The target is a YbaB/EbfC family nucleoid-associated protein from Actinomycetota.

Target sequence: MDGDLDRRLAAMVQQAQVQAQQIQDVQREIGVSTVTGRAGNGMVNVTVRGTGQITDISIDPDAVRYYDAGTLGAVVLEAVNDGVRRAVTLARDRYAEVMPDTRPFDQVLAQLDDGTQRGRPTDDTGTDYGSW

Starting nanobody, numbered sequentially along the chain: QVQLVESGGGLVQAGGSLRLSCAASGITFSDSNVAWYRQDPGKQRALVARIITGGITLYDDSVKGRFTISRDNAKNTVHLQMNSLKPEDTAVYYCNAFDVDTRERYWGQGTQVTVSS

Co-folded model of the target and the binder:
């Protein structure tokens, strides 16, 4: 009786330790991974760590010649948002293998998609749009 | 039904090369994390290389610079190019796929790689 309970408890502890190690391994893998967000037909590239930190923005000189300053800013923003979305997707897809669900990442991805739609300026005429 | 079929294993002399292939049916590799594992006699399977959705690759330190994992979405295959092979690379190599949408995991039957000194 007691020996059987001890074996069951030891097995449960071992399984929890394996799960914890797998999660730690994913965290390290994500921490050294990068993704690239792109916009402007590939002329603007943004490097984002799997953790979300933006580490580089590369702008082709042709983009500087083709776009005015305001348009170039919007293209850079588009590339940043693409990079952030890719970083969250990287984490979601990798953690899916070691966690029971990915709802937190799915919620972030949904918010990023909604936020890019809401990146349209609010109406300068003072119209109250409310939530979309 | 999902099947993963490995091929390309065999006997090769040290310093030589092999190209392993994993062909899938019933699952789409572009929507999957795909990995190669190896199993030594008496040991648990160990990760060799991984390619996740989006194309990011990861390698065990012992194979970095010698092995390359790649995916061909048109043929629904993943490859492991194994260069500069050493006798310690001798093992059974398994293809593993995890479908990130269905959260199901699949294994192939394994292919033997033997590297003679």
């Amino acid at each position: 009786m007691d020996g059987d309970l001890d074996r069951r408890l030891a097995a449960m502890v071992q399984q929890a330790q394996v799960q914890a190690q797998q999660i730690q391994d994913v965290q390290r893998e994500i921490g050294v991974s990068t993704v690239t967000g792109r916009a402007g037909n590939g002329m603007v590239n943004v490097t984002v760590r799997g953790t979300g930190q933006i580490t580089d923005i590369s702008i082709d000189p042709d983009a500087v010649r083709y776009y005015d300053a305001g348009t170039l800013g919007a293209v850079v923003l588009e590339a940043v948002n693409d990079g952030v979305r890719r970083a969250v997707t990287l984490a979601r897809d990798r953690y899916a293998e070691v966690m029971p669900d990915t709802r937190p990442f799915d919620q972030v991805l949904a918010q990023l998609d909604d936020g890019t739609q809401r990146g349209r300026p609010t109406d300068d005429t003072g119209t109250d749009y409310g939530s979309w | 039904q999902v099947q993963l079929v490995e091929s390309g294993g065999g006997l090769v002399q040290a310093g030589g090369s092999l190209r392993l292939s994993c062909a899938a049916s019933g699952i789409t590799f572009s929507d999957s994390n795909v990995a190669w594992y190896r199993q030594d006699p008496g040991k648990q399977r160990a990760l060799v290389a991984r390619i996740i959705t989006g194309g990011i690759t990861l390698y065990d330190d012992s194979v970095k610079g010698r092995f390359t994992i790649s995916r061909d979405n048109a043929k629904n295959t993943v490859h492991l190019q194994m260069n500069s092979l050493k006798p310690e690379d001798t093992a059974v190599y398994y293809c593993n796929a995890f479908d990130v949408d269905t959260r199901e995991r699949y294994w192939g039957q394994g292919t033997q790689v033997t590297v003679s000194s």

All structures and binding effects described here were computed, and none was measured.

## Trial 1: CDR2 positions 53 and 58

The nanobody received T53→R/L58→I. The starting design had no reliable docked position, so the old residues had no assignable contacts. Predicted binding was greatly improved, and this variant became the baseline. R53 formed a salt bridge with target D93, despite lying near the like charge of target R92, and I58 rested against target E29. The charge pair may have helped settle the pose, though neither edit was tested alone.

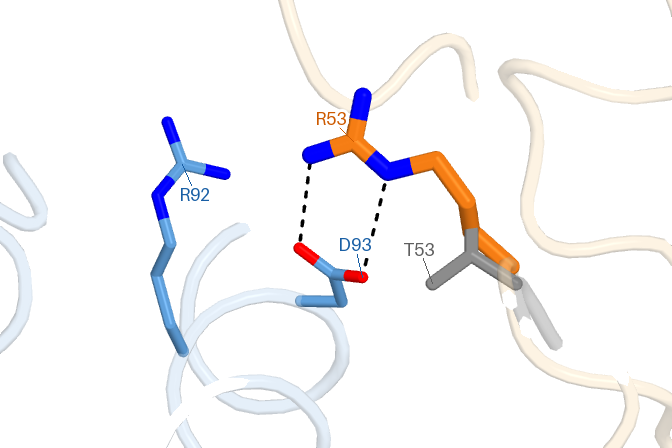
T53→R beside target R92 and D93, with the old side chain gray, the new one orange and target residues blue. Each close-up shows one of several predicted models, with close polar atoms joined by dashes; the text follows the consensus of the predictions, so the two can differ.

## Trial 2: The CDR2 isoleucines

I56→L/I58→L changed an isoleucine touching target V35 and L90 and another touching target E29. The variant ranked far worse and was dropped. L58 still met E29, but L56 kept only L90, and binder I52 lost contact with target R94. Leucine branches farther from the backbone than isoleucine, so this surface may be sensitive to shape as well as hydrophobicity.

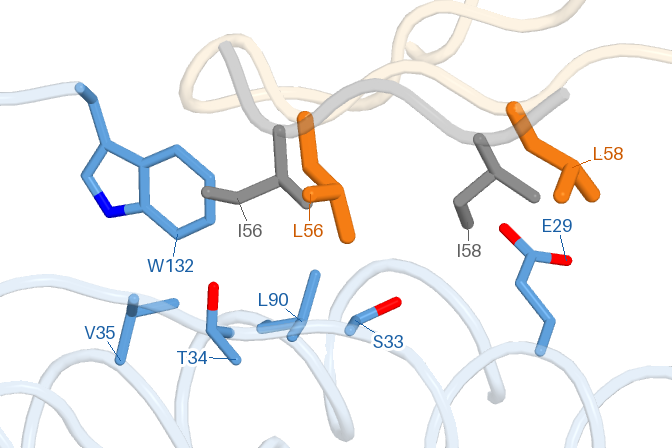
I56→L/I58→L with target E29, S33, V35 and L90.

## Trial 3: CDR2 position 54

G54→S added a side chain where the binder made no persistent target contact. The result was a predicted loss, and the baseline stood. S54 only grazed target L90 and D93, which does not explain the decline.

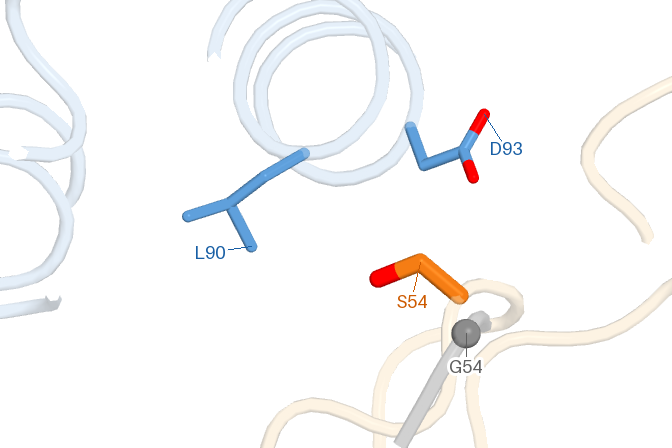
G54→S near target L90 and D93.

## Trial 4: CDR1 position 33

N33→S shortened a binder residue that hydrogen-bonded to the backbone of target D93 and both touched and hydrogen-bonded to target E97. Predicted binding was much weaker, and the edit was discarded. The variant had no dependable pose. Serine's short hydroxyl side chain probably could not span the partners that asparagine's amide reached.

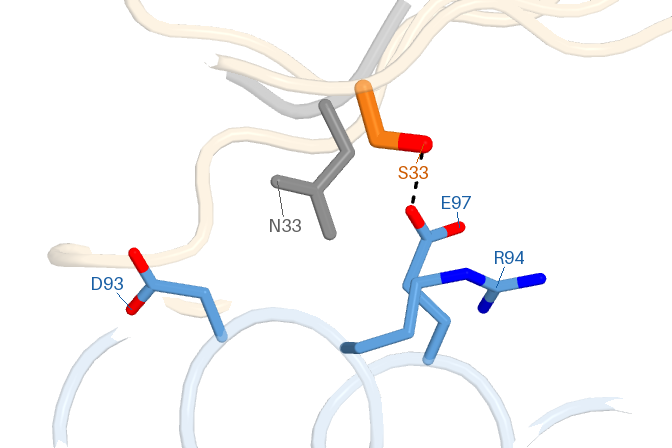
N33→S with target D93, R94 and E97.

## Trial 5: Positions 52 and 103

I52→L/R103→N altered CDR2 and CDR3. I52 had lain against target L90 and R94, while R103 touched target A96 and hydrogen-bonded to the backbone of A96, M99 and P100. This was a far poorer predicted binder, so neither edit was kept. Its placement was uncertain. Asparagine lacks arginine's reach and charge, but the reshaped side chain at 52 could also have been responsible.

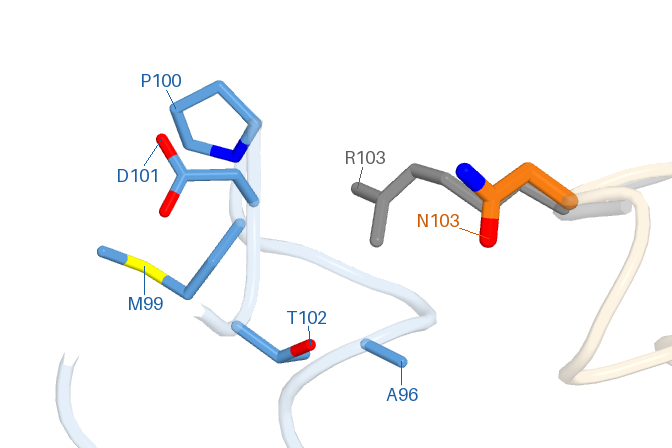
R103→N, overlaid on the baseline pose, near target A96, M99 and P100.

## Trial 6: CDR3 positions 98 and 100

F98→M/V100→T replaced a ring lying on target A96 and E97 and a valine touching target D93. A large predicted loss followed, leaving the baseline in place. No reliable complex emerged. Exchanging a rigid ring for a flexible chain, or a methyl for a hydroxyl, may have loosened the nonpolar contact with the target helix.

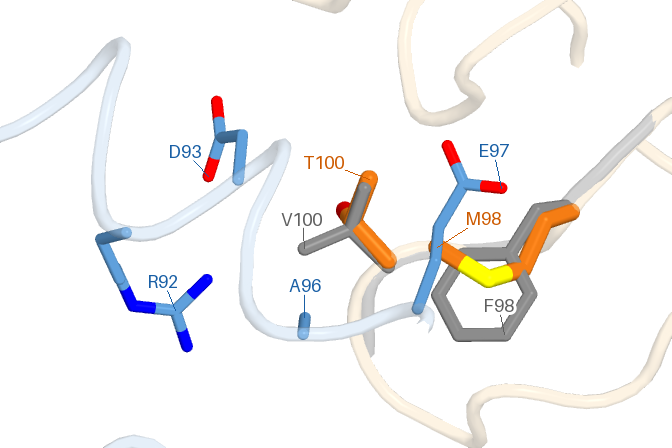
F98→M/V100→T, superimposed on the baseline pose, with target D93, A96 and E97.

## Trial 7: Positions 58 and 98

I58→L/F98→L put leucines where the binder met target E29 and target A96 and E97, respectively. The design ranked far worse and was set aside. It could not be docked with confidence. Both edits had been part of earlier losing pairs, suggesting that isoleucine's branching, the flat ring, or both mattered.

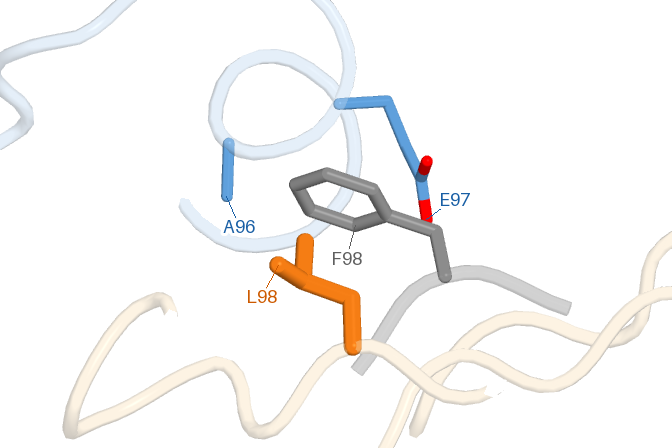
F98→L beside target A96 and E97.

## Trial 8: CDR2 positions 50 and 58

In R50→L/I58→P, the outgoing arginine had formed salt bridges with target E29 and E97 while lying against the positively charged target R94. I58 had touched E29. Predicted binding was sharply reduced, and the baseline was retained. The pose became indeterminate. Leucine cannot pair with the glutamates, and proline may also have distorted the binder's backbone.

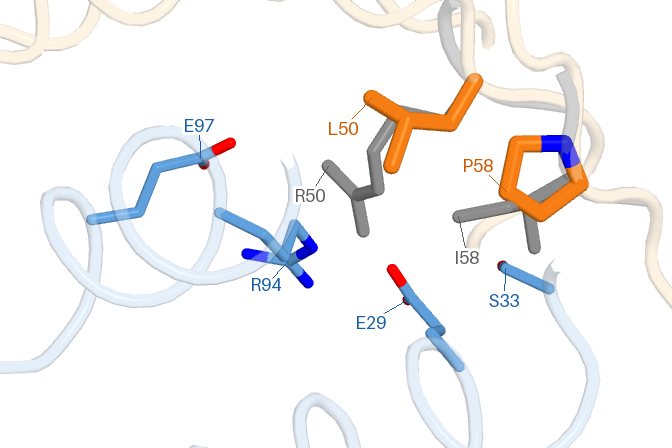
R50→L/I58→P, laid over the baseline pose, with target E29, S33, R94 and E97.

## Trial 9: Positions 33, 50 and 58

N33→D/R50→Y/I58→Y changed the binder's hydrogen-bonding partner for target D93 and E97, its bridge to E29 and E97, and its neighboring contact with E29. The variant was a much poorer predicted binder and went no further. It found no settled position. Adding a negative charge and removing a positive one probably suited this acidic patch badly, and the tyrosines may have crowded it.

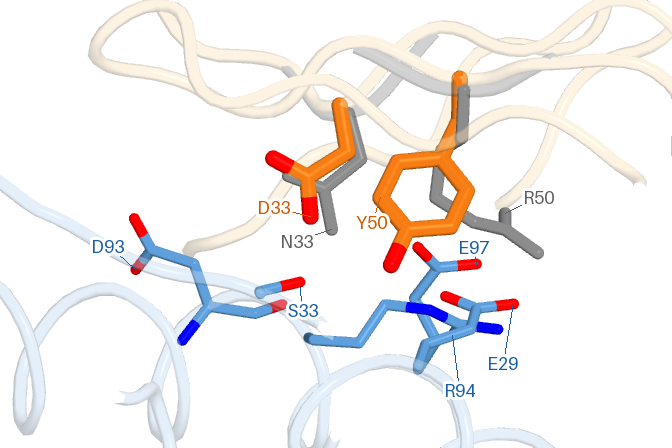
R50→Y/N33→D, overlaid on the baseline pose, with target E29, D93, R94 and E97.

## Trial 10: CDR3 position 100

V100→L lengthened a binder side chain that touched target D93. Predicted binding was stronger, and the variant became the baseline. L100 still touched D93, so no new partner accounted for the gain. The extra carbon may simply have fitted the helix surface more closely.

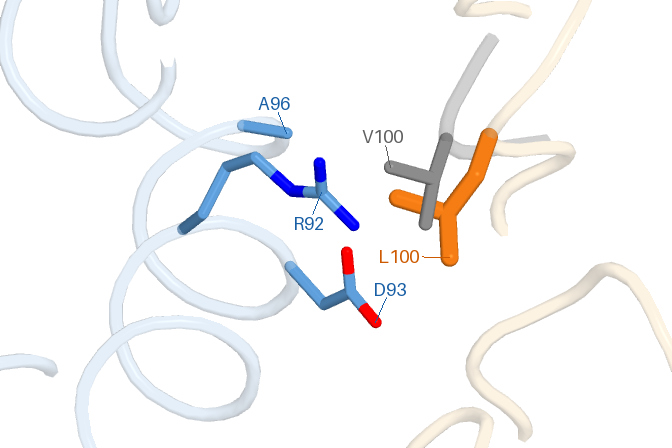
V100→L near target R92, D93 and A96.

## Trial 11: Positions 52 and 100

I52→T/L100→R put polar groups in place of the binder's hydrophobic contacts with target L90 and R94 and with target D93, respectively. The outcome was a large predicted loss, and both edits were rejected. No trustworthy pose remained. Threonine may have been too polar beside L90, or the new arginine may have been repelled by nearby target R92.

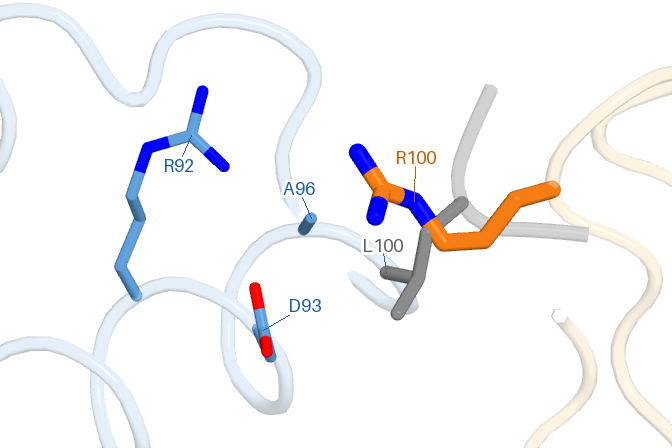
L100→R with target R92, D93 and A96.

## Trial 12: CDR3 position 103

R103→E reversed the charge of a binder residue that, in this baseline, hydrogen-bonded to the backbone of target A96 and M99. It ranked far worse, so R103 stayed. E103 merely brushed target P100. Arginine can donate hydrogen bonds to the carbonyls exposed where a helix ends, whereas charged glutamate cannot, which likely explains the loss.

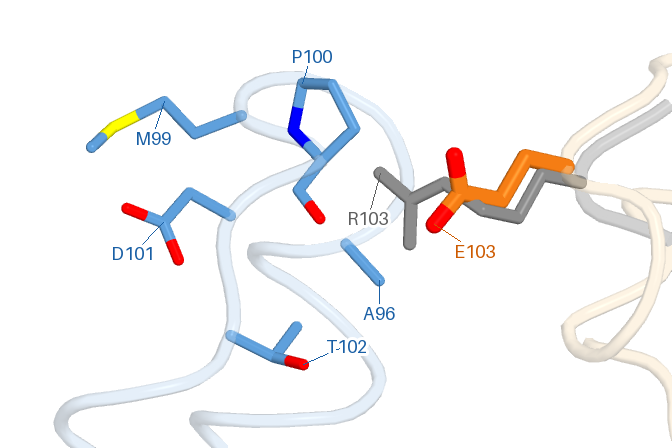
R103→E near target A96, M99 and P100.

## Trial 13: CDR2 positions 50, 52 and 58

R50→K/I52→L/I58→F changed the salt-bridging partner of target E29 and E97, along with the isoleucines touching target L90 and R94 and target E29. Predicted binding was far weaker, and the baseline held. The docking was unreliable. Lysine kept the charge but lacked arginine's broad hydrogen-bonding group, although either hydrophobic edit might equally have spoiled the fit.

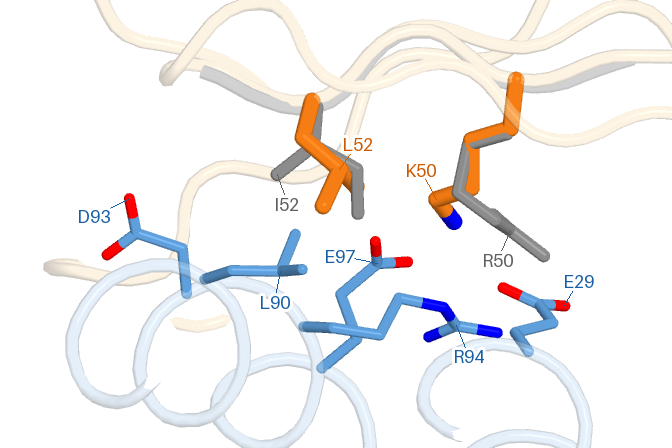
R50→K/I52→L, superimposed on the baseline pose, with target E29, L90, R94 and E97.

## Trial 14: Positions 33, 50 and 98

N33→P/R50→P/F98→L replaced binder residues that all met target E97. N33 had also bonded to target D93, R50 had reached E29 and R94, and F98 had touched A96. Predicted binding was greatly reduced, and nothing was carried forward. The complex had no clear arrangement. Prolines cannot supply those polar bonds and may have strained the nanobody's fold.

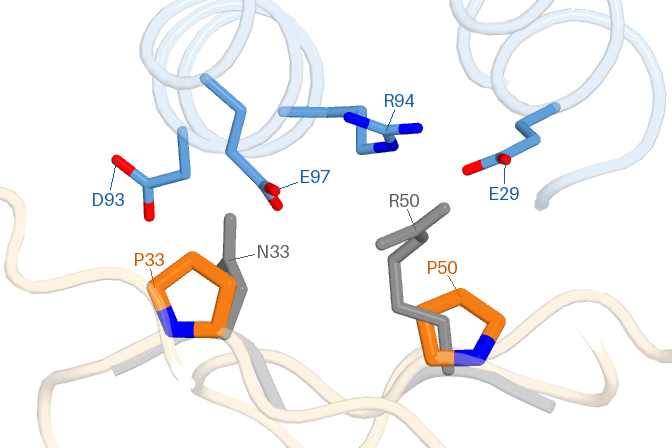
R50→P/N33→P, laid over the baseline pose, with target E29, D93, R94 and E97.

## Trial 15: The CDR2 arginines

R50→N/R53→K exchanged the arginine bridging target E29 and E97 and the one paired with target D93 near R92. The design ranked far below the baseline and was discarded. Its orientation was unresolved. Lysine could in principle still pair with D93, making the short, neutral N50 the likelier cause, though the edits were not separated.

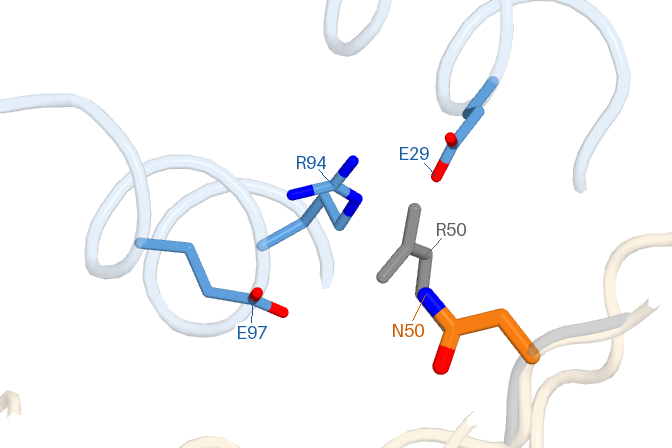
R50→N, overlaid on the baseline pose, with target E29, R94 and E97.

## Trial 16: CDR2 position 50

R50→V changed only the binder residue that bridged target E29 and E97 and lay against R94. This was a much poorer predicted binder, and R50 was retained. Again there was no dependable pose. The lone edit showed that the position mattered, probably because the salt bridges outweighed any repulsion from R94.

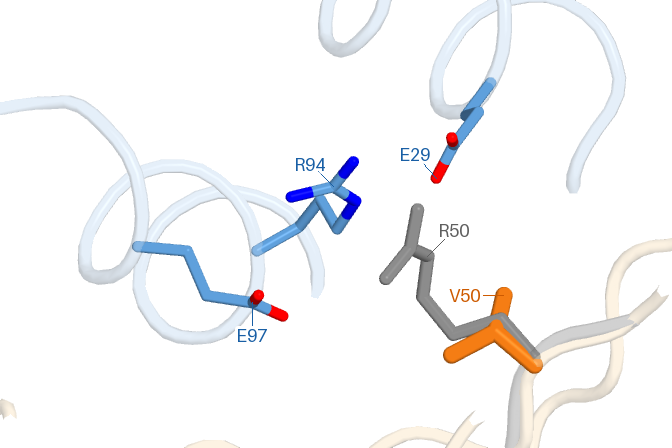
R50→V, superimposed on the baseline pose, with target E29, R94 and E97.

## Trial 17: CDR2 positions 52, 54 and 55

I52→V/G54→S/G55→D trimmed the isoleucine touching target L90 and R94 and replaced glycines that had no lasting target contacts. The result was a predicted gain, and this became the baseline.

V52 touched target L90 and D93, and S54 hydrogen-bonded to D93 through both backbone and side chain. D55 found no steady partner. Binder L47 gained contact with target E29, and I56 gained target R86 and T89 while losing V35. Binder N33 no longer pressed against E97, though it kept its hydrogen bond, and F98 lost A96.

Since G54→S alone had been a predicted loss, its setting seemed to matter. V52 or D55 may have shifted the loop so that serine could bond to D93, although L100 had also arrived since that trial.

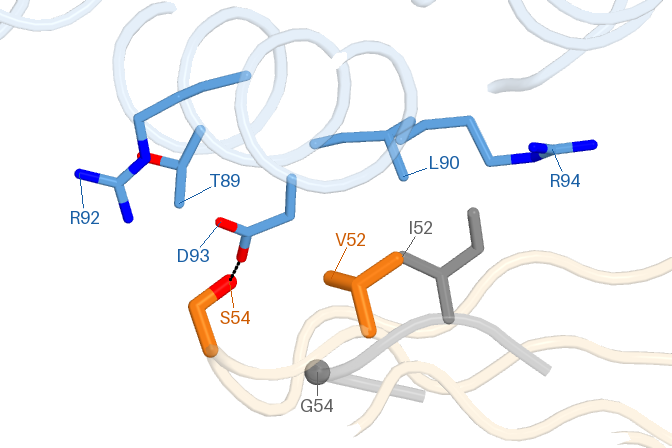
I52→V/G54→S with target L90, D93 and R94.

## Trial 18: Positions 33, 53 and 54

N33→W/R53→S/S54→R changed the binder's polar contacts around target D93. N33 had bonded to its backbone and to E97, R53 had formed a salt bridge with it, and S54 had hydrogen-bonded to it. Predicted binding was far weaker, and the baseline stood. No credible pose was found. Moving arginine along by one position probably could not restore that network, and tryptophan may have been too bulky.

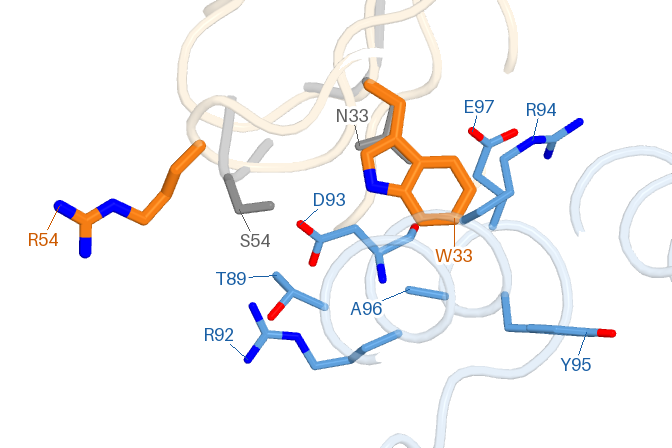
N33→W/S54→R, laid over the baseline pose, with target R92, D93, R94 and E97.

## The resulting design

The best design came from trial 17 and carried I52→V/T53→R/G54→S/G55→D/L58→I/V100→L. It ranked far better than the start and had a confidently predicted interface.

Final sequence: QVQLVESGGGLVQAGGSLRLSCAASGITFSDSNVAWYRQDPGKQRALVARIVRSDITIYDDSVKGRFTISRDNAKNTVHLQMNSLKPEDTAVYYCNAFDLDTRERYWGQGTQVTVSS

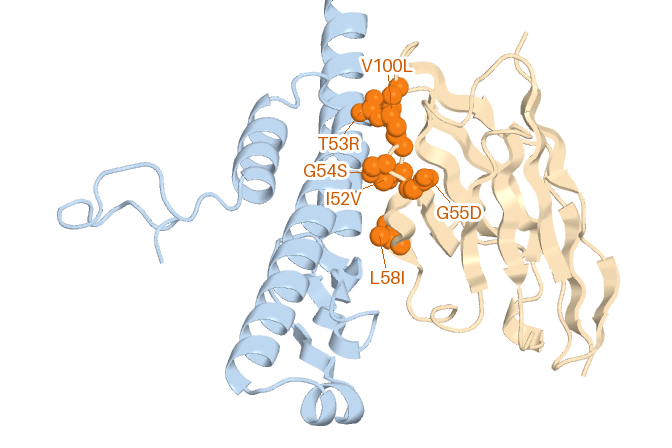
The final complex, with the target pale blue, the binder pale orange and side chains that differ from the start as orange spheres.

## What this target wants

The predictions favored a binder that engaged the acidic helical residues E29, D93 and E97 with well-placed positive charges and hydrogen-bond donors. Binder R50 bridged E29 and E97, R53 paired with D93, and N33 bonded to E97 and the D93 backbone. S54 added bonds to D93, but was favored only in the altered setting. In the final model, R103 bonded to the backbone of target A96 and E97 and touched P100. Single edits gave the clearest support for N33, R50 and R103. Binder R105 also paired with E97 and K64 bonded to target T34, but neither was varied.

Around this network, the predictions favored nonpolar side chains of particular shapes. Binder V52, I56 and I58 surrounded target L90, with I56 extending to R86 and T89 and I58 to E29 and S33. Binder L47 also touched E29, while F98 and L100 covered the helix around A96 and E97. Leucine was preferred to valine at 100, whereas the best designs kept β-branched residues at 52, 56 and 58.

The predictions argued against shortening N33, removing R50 or making position 103 acidic. Prolines, added aromatic bulk and polar replacements for hydrophobic contacts also fared badly, though only in combined edits. Even swaps as mild as isoleucine to leucine accompanied large predicted losses, so the models appeared to favor exact reach and shape as well as suitable chemistry.